# Mutational analysis of a minibinder against a bacterial AAA domain-containing protein

The target was a bacterial AAA domain-containing protein.

Target sequence: MPPIILTGPPGAGKTTIARLIAPHLPRSVHLHTDDFWHYITAPIPPHLPEAHTQNTAVMNIIATTTHAYTNAGYQVICDGIIGPWFLPTFGPHPLHYIVLTPTEPTTLTRATTRKSPALTDPTPILSLHRQFASLGPLTHHALDTTTLTPAQTTTTILNALTTGTYLLTP

Starting binder sequence: GYLVFILFTSKSGKEYLFMFGVPVKPGDTKDDIERKVHKRKRELAKELRAKGVNIKNTKIIMYRVRN

All structures and binding effects described here were predicted by computation, and none was measured.

## The binder's second and third strands

In the first trial, Met19Leu/Arg64Leu underperformed the starting design in silico. Binder Met19, in the second strand, had packed against target Pro84 and shared a backbone hydrogen bond with target Thr123. Arg64, in the third strand, had made a similar bond with target Thr169. The variant could not be placed on the target with confidence. Leucine can form the same backbone bonds, so the old contacts did not explain the decline or show which mutation was responsible. The starting sequence remained the working design.

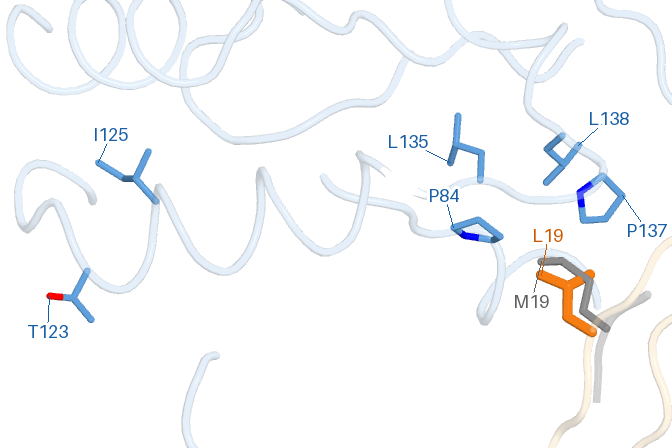
Met19Leu near target Pro84, Thr123 and Pro137, with the old side chain in gray, the new one in orange and target residues in blue. These views use one predicted model apiece and draw its polar contacts as dashes; the text follows the consensus of the predictions, so the two can differ.

Phe18Gln ranked about level with the working design. The phenylalanine, in the second strand, had rested on target Pro124, whereas glutamine only grazed target Trp85, Ser116, Pro117 and Leu119. The binder shifted, with its Glu15 gaining backbone hydrogen bonding to target Thr123 and its Tyr16 meeting target Thr120. These contacts may have offset the loss of the ring. The mutation was not kept.

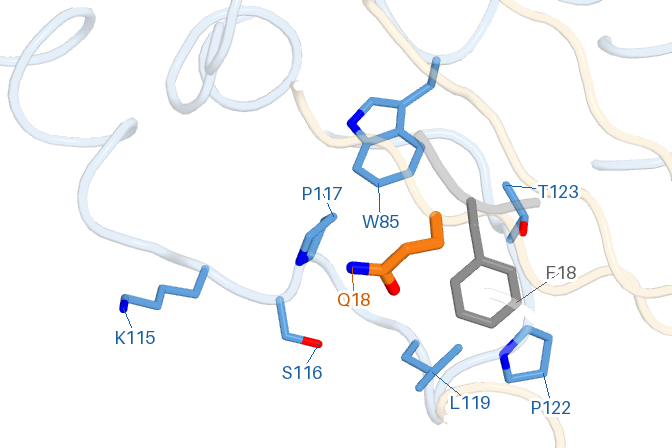
Phe18Gln with target Trp85, Ser116, Pro117 and Leu119.

Val65Gln outperformed the working design in silico. Valine at this third-strand position had made only marginal contact with target His141 and Leu168. Glutamine packed against target His140 and hydrogen-bonded to His141 and the backbone of Pro137, while binder Met19 gained packing on target Pro137 and Leu138. The longer side chain and its amide probably helped by reaching polar partners that valine could not satisfy. This variant became the working design.

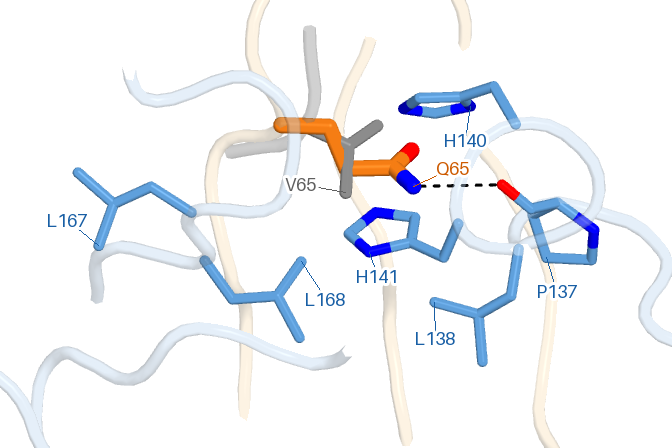
Val65Gln with target Pro137, His140, His141 and Leu168.

## The surface around target Pro88 and Leu168

Leu3Ile/Phe5Val, both in the binder's first strand, ranked far lower than the working design. Leu3 had covered target Pro137, Leu138 and Leu168, but isoleucine no longer reached Leu168. Phe5 had lain across the helical target residues Pro84, Leu87 and Pro88, of which valine retained only Pro88. The binder moved and its Leu17 lost target Pro88, although binder Glu15 and Ile61 picked up target His52 and Pro92, respectively. Poorer coverage of this nonpolar surface was a likely cause, but the trial did not separate the mutations, and both were dropped.

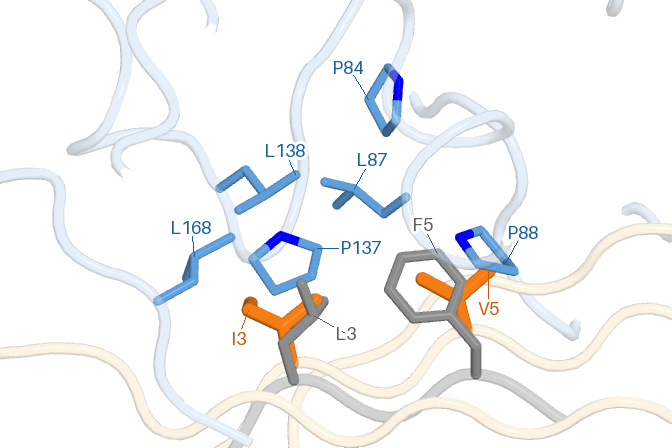
Leu3Ile/Phe5Val with target Pro84, Leu87, Pro88, Pro137, Leu138 and Leu168.

Leu17Ile/Tyr63Asn also underperformed by a wide margin in silico and was discarded. In the second strand, isoleucine preserved the packing of Leu17 on target Trp85 and Pro88. In the third, Tyr63 had packed against target Leu168, Thr169 and Pro170 and hydrogen-bonded to the backbone of Leu87. Asparagine lost that bond and scarcely met the other residues. The contacts pointed to the missing aromatic ring, although a cost from Leu17Ile could not be excluded.

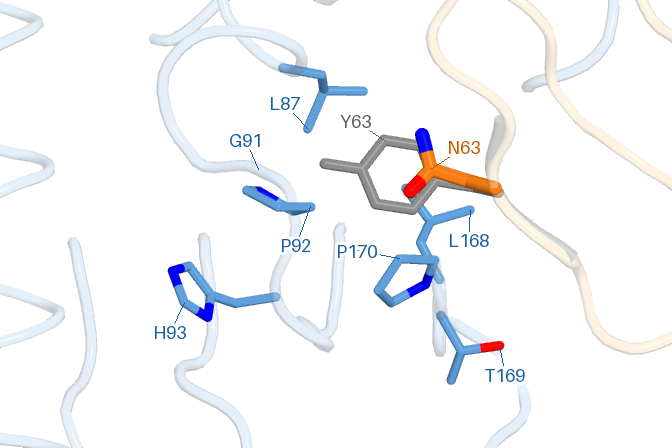
Tyr63Asn with target Leu87, Leu168, Thr169 and Pro170.

With Glu15Ala/Tyr63Pro, the design again ranked much lower, and no reliable binding pose emerged. Binder Glu15, in the second strand, had only brushed target Pro122, so it had little direct contact to lose. Proline at 63 removed the large ring and, lacking a backbone NH, may also have distorted the strand beside the Arg64 bond to target Thr169. It was the likelier cause, and neither mutation was retained.

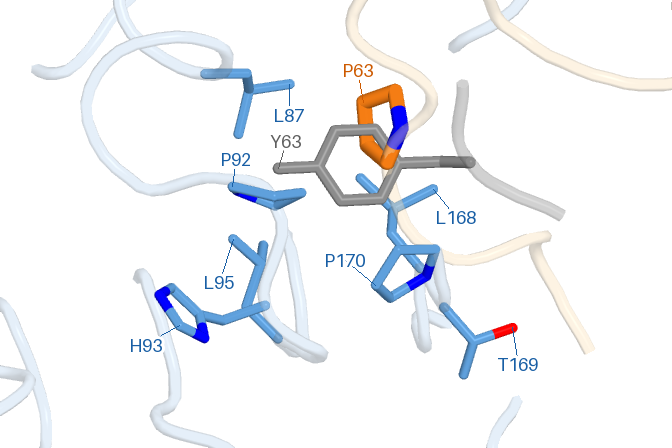
Tyr63Pro, with the variant laid onto the earlier design's pose, near target Leu87, Leu168, Thr169 and Pro170.

Leu3Met/Arg64Val fell far below the working design in the ranking and was set aside. Methionine, like isoleucine before it, kept target Pro137 and Leu138 but missed Leu168. Valine preserved the backbone bond from position 64 to target Thr169, while neighboring binder Tyr63 lost its bond to target Leu87. Leucine's shape may have fitted position 3 particularly well. However, both pairs that replaced Arg64 with an aliphatic residue had now ranked lower, so the arginine may also have mattered.

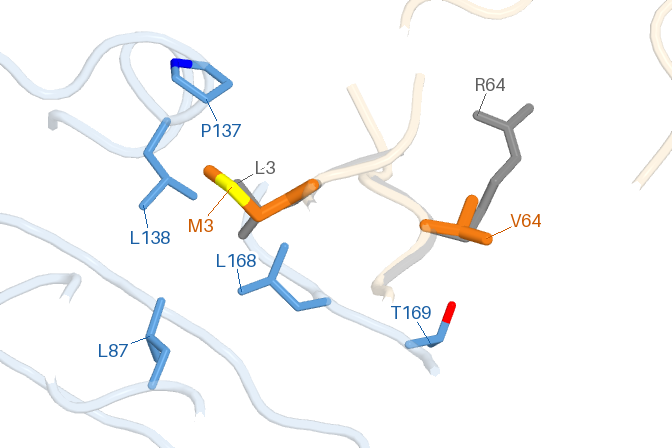
Leu3Met/Arg64Val with target Leu87, Pro137, Leu138, Leu168 and Thr169.

## Along binder strands two and three

Lys14Arg left the ranking essentially unchanged and was not adopted. Neither residue at this second-strand position made lasting contact with the target. The exchange preserved a long, positively charged side chain, consistent with its lack of effect.

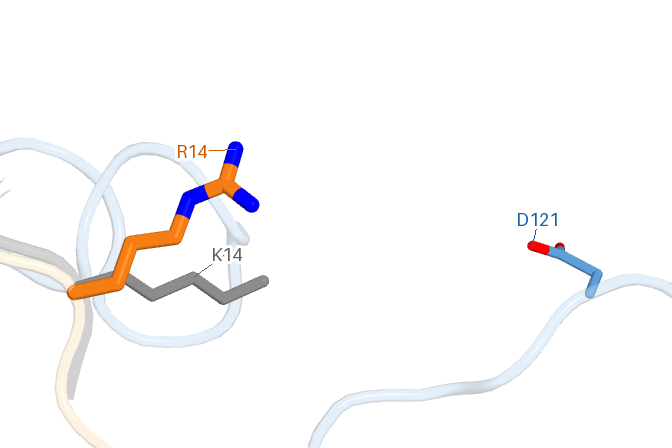
Lys14Arg with target Asp121.

Met62Tyr likewise performed on a par with the working design in silico. Both side chains at this third-strand position only skimmed target Thr169 and Pro170. Binder Tyr63 gained packing on target Leu87, without an evident benefit. Adjacent strand residues point in opposite directions, which may explain why a ring mattered so little at 62. Methionine was kept.

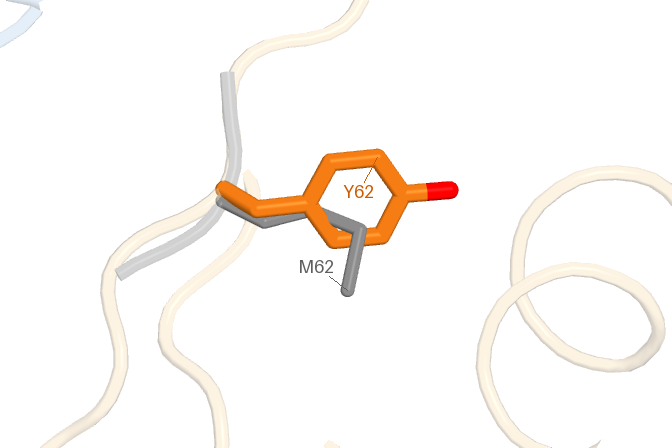
Met62Tyr, with no target residue close enough to be drawn.

Lys14Arg/Gly21Glu ranked lower than the working design and was not carried forward. Arg14 made only glancing contact with target Leu126. Gly21, in the second strand, had lain at the edge of target Pro137, and glutamate packed against that residue. Because Lys14Arg alone had been neutral, Gly21Glu was the probable cause. The added contact put a charged side chain against a nonpolar ring, and the backbone may also have needed glycine's flexibility.

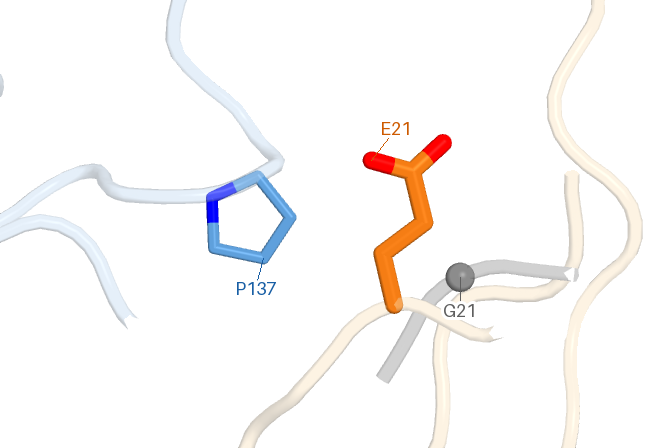
Gly21Glu with target Pro137.

On its own, Tyr63Ser underperformed heavily in silico and was rejected. The variant had no dependable pose, so its contacts could not be assigned. Serine was presumably too small to replace the tyrosine's packing on target Leu168, Thr169 and Pro170 or to reach the backbone of Leu87. This trial isolated position 63 and supported the inference drawn from the asparagine and proline variants.

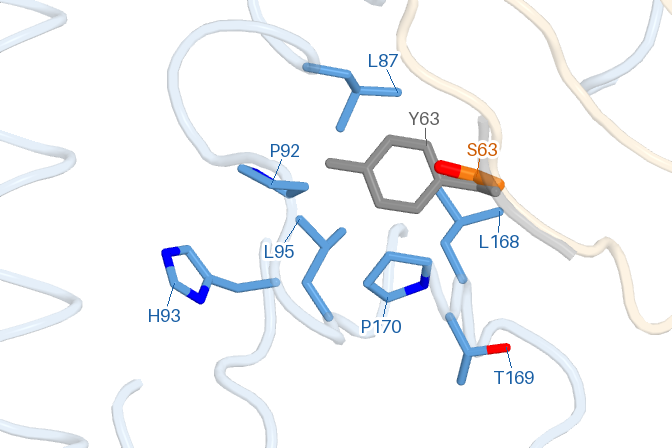
Tyr63Ser, with the variant laid onto the earlier design's pose, near target Leu87, Leu168, Thr169 and Pro170.

Leu17Gln/Phe18Val neither rose nor fell appreciably in the ranking. Gln17 gave up leucine's contact with target Pro88, but still packed on Trp85 and added a hydrogen bond to its backbone. Phe18, which in the working design lay on target Leu119 and Thr120, became a valine that reached only Leu119. The new bond may have compensated for the reduced packing, and the ring at 18 again appeared dispensable. The working design was unchanged.

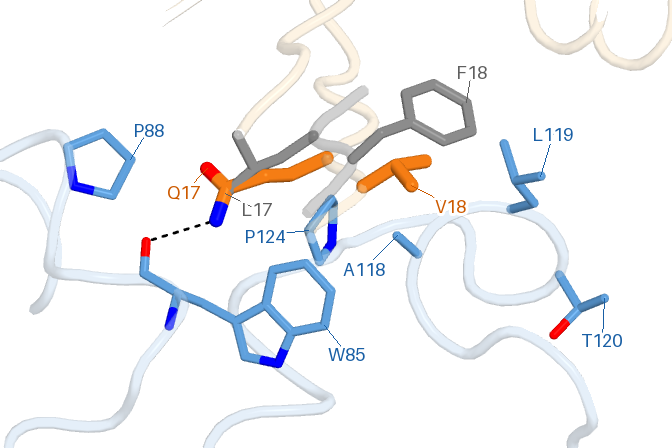
Leu17Gln/Phe18Val with target Trp85, Pro88, Leu119 and Thr120.

Glu15Ile roughly matched the working design in silico and was not taken up. The glutamate's faint contact with target Pro122 disappeared, and binder Leu17 lost its packing on target Pro88. Neither contact seemed essential. This tolerance further suggested that proline had caused the decline of Glu15Ala/Tyr63Pro.

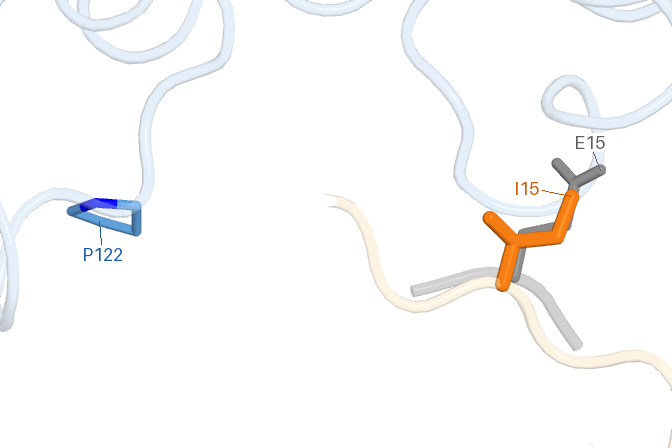
Glu15Ile with target Pro122.

## The surface around target Leu87 and Pro170

Phe5Glu ranked far lower, and phenylalanine was retained. Glutamate still lay against target Leu87 and Pro88 but lost Pro84. The binder shifted, and its Tyr63 no longer hydrogen-bonded to target Leu87. A carboxylate is costly to bury against leucine and proline, whereas a phenyl ring offers them a broad nonpolar face. Together with the valine variant, this suggested that position 5 needed both size and hydrophobicity.

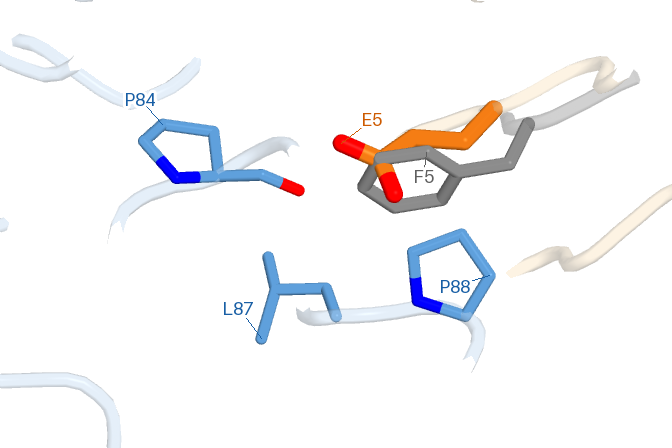
Phe5Glu with target Pro84, Leu87 and Pro88.

Tyr63Trp ranked higher and became the working design. Tryptophan kept the tyrosine's packing on target Leu168, Thr169 and Pro170 and extended it to Leu87, Gly91 and Leu95. A hydrogen bond to the backbone of target His93 replaced the one to Leu87. The larger indole probably filled the space between the target's helix and strands more completely while still offering a hydrogen-bond donor. That reading also fitted the large declines seen with smaller residues here.

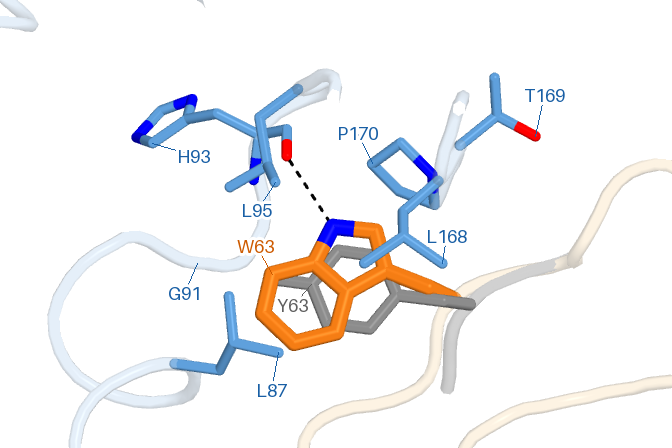
Tyr63Trp with target Leu87, Gly91, His93, Leu95, Leu168, Thr169 and Pro170.

Tyr2Trp/Glu34Met outperformed that design in silico, and both mutations were kept. Tyr2, in the first strand, had made no persistent contact, whereas tryptophan packed against target Pro170. Position 34, in the binder's helix, did not engage the target as either glutamate or methionine. The new ring-on-proline contact was a plausible source of the gain, but the mutations were not tested separately, and Glu34Met could have acted through the binder's fold.

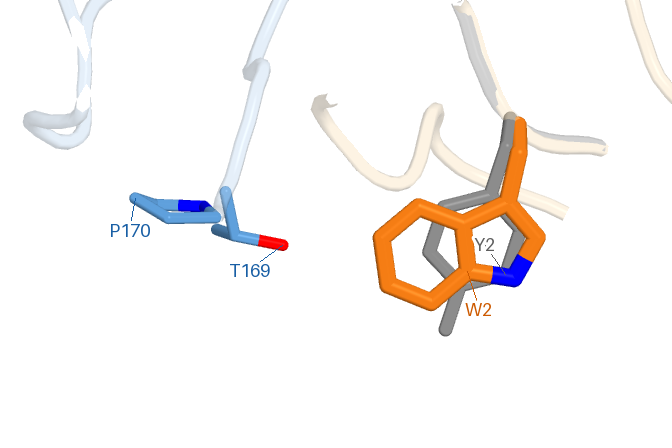
Tyr2Trp with target Thr169 and Pro170.

## The assembled interface

The best design carried Tyr2Trp/Glu34Met/Tyr63Trp/Val65Gln. It ranked far higher than the starting design, and its interface was predicted with confidence.

Final binder sequence: GWLVFILFTSKSGKEYLFMFGVPVKPGDTKDDIMRKVHKRKRELAKELRAKGVNIKNTKIIMWRQRN

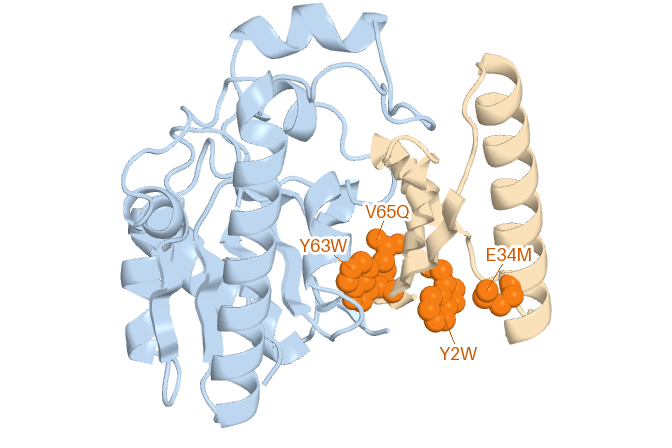
The whole final complex, with the target in pale blue, the binder in pale orange and the side chains that differ from the start as orange spheres.

## What the target wants from a binder

The predictions favored a sheet that presented large nonpolar side chains to the target's proline- and leucine-rich surface. The clearest preferences were for a large aromatic at binder position 63, with tryptophan ahead of tyrosine, and for phenylalanine at 5 across target Pro84, Leu87 and Pro88. Leucine at 3, which reached target Leu168, and tryptophan at 2, against Pro170, were supported only by paired mutations. Binder Leu17, Met19 and Ile61 added packing around target Pro84, Trp85 and Pro88.

Polar groups were favored where they had partners, notably glutamine at 65 beside target His141 and the Pro137 backbone. Binder Arg64 supplied a backbone bond to target Thr169, and Arg66 packed on target Gly164 and Thr165. Positions 14, 15, 17, 18 and 62 each tolerated at least one substitution.

The predictions argued against small residues or proline at 63, a small or charged residue at 5 and, less directly, glutamate at 21 or aliphatic replacements for Arg64.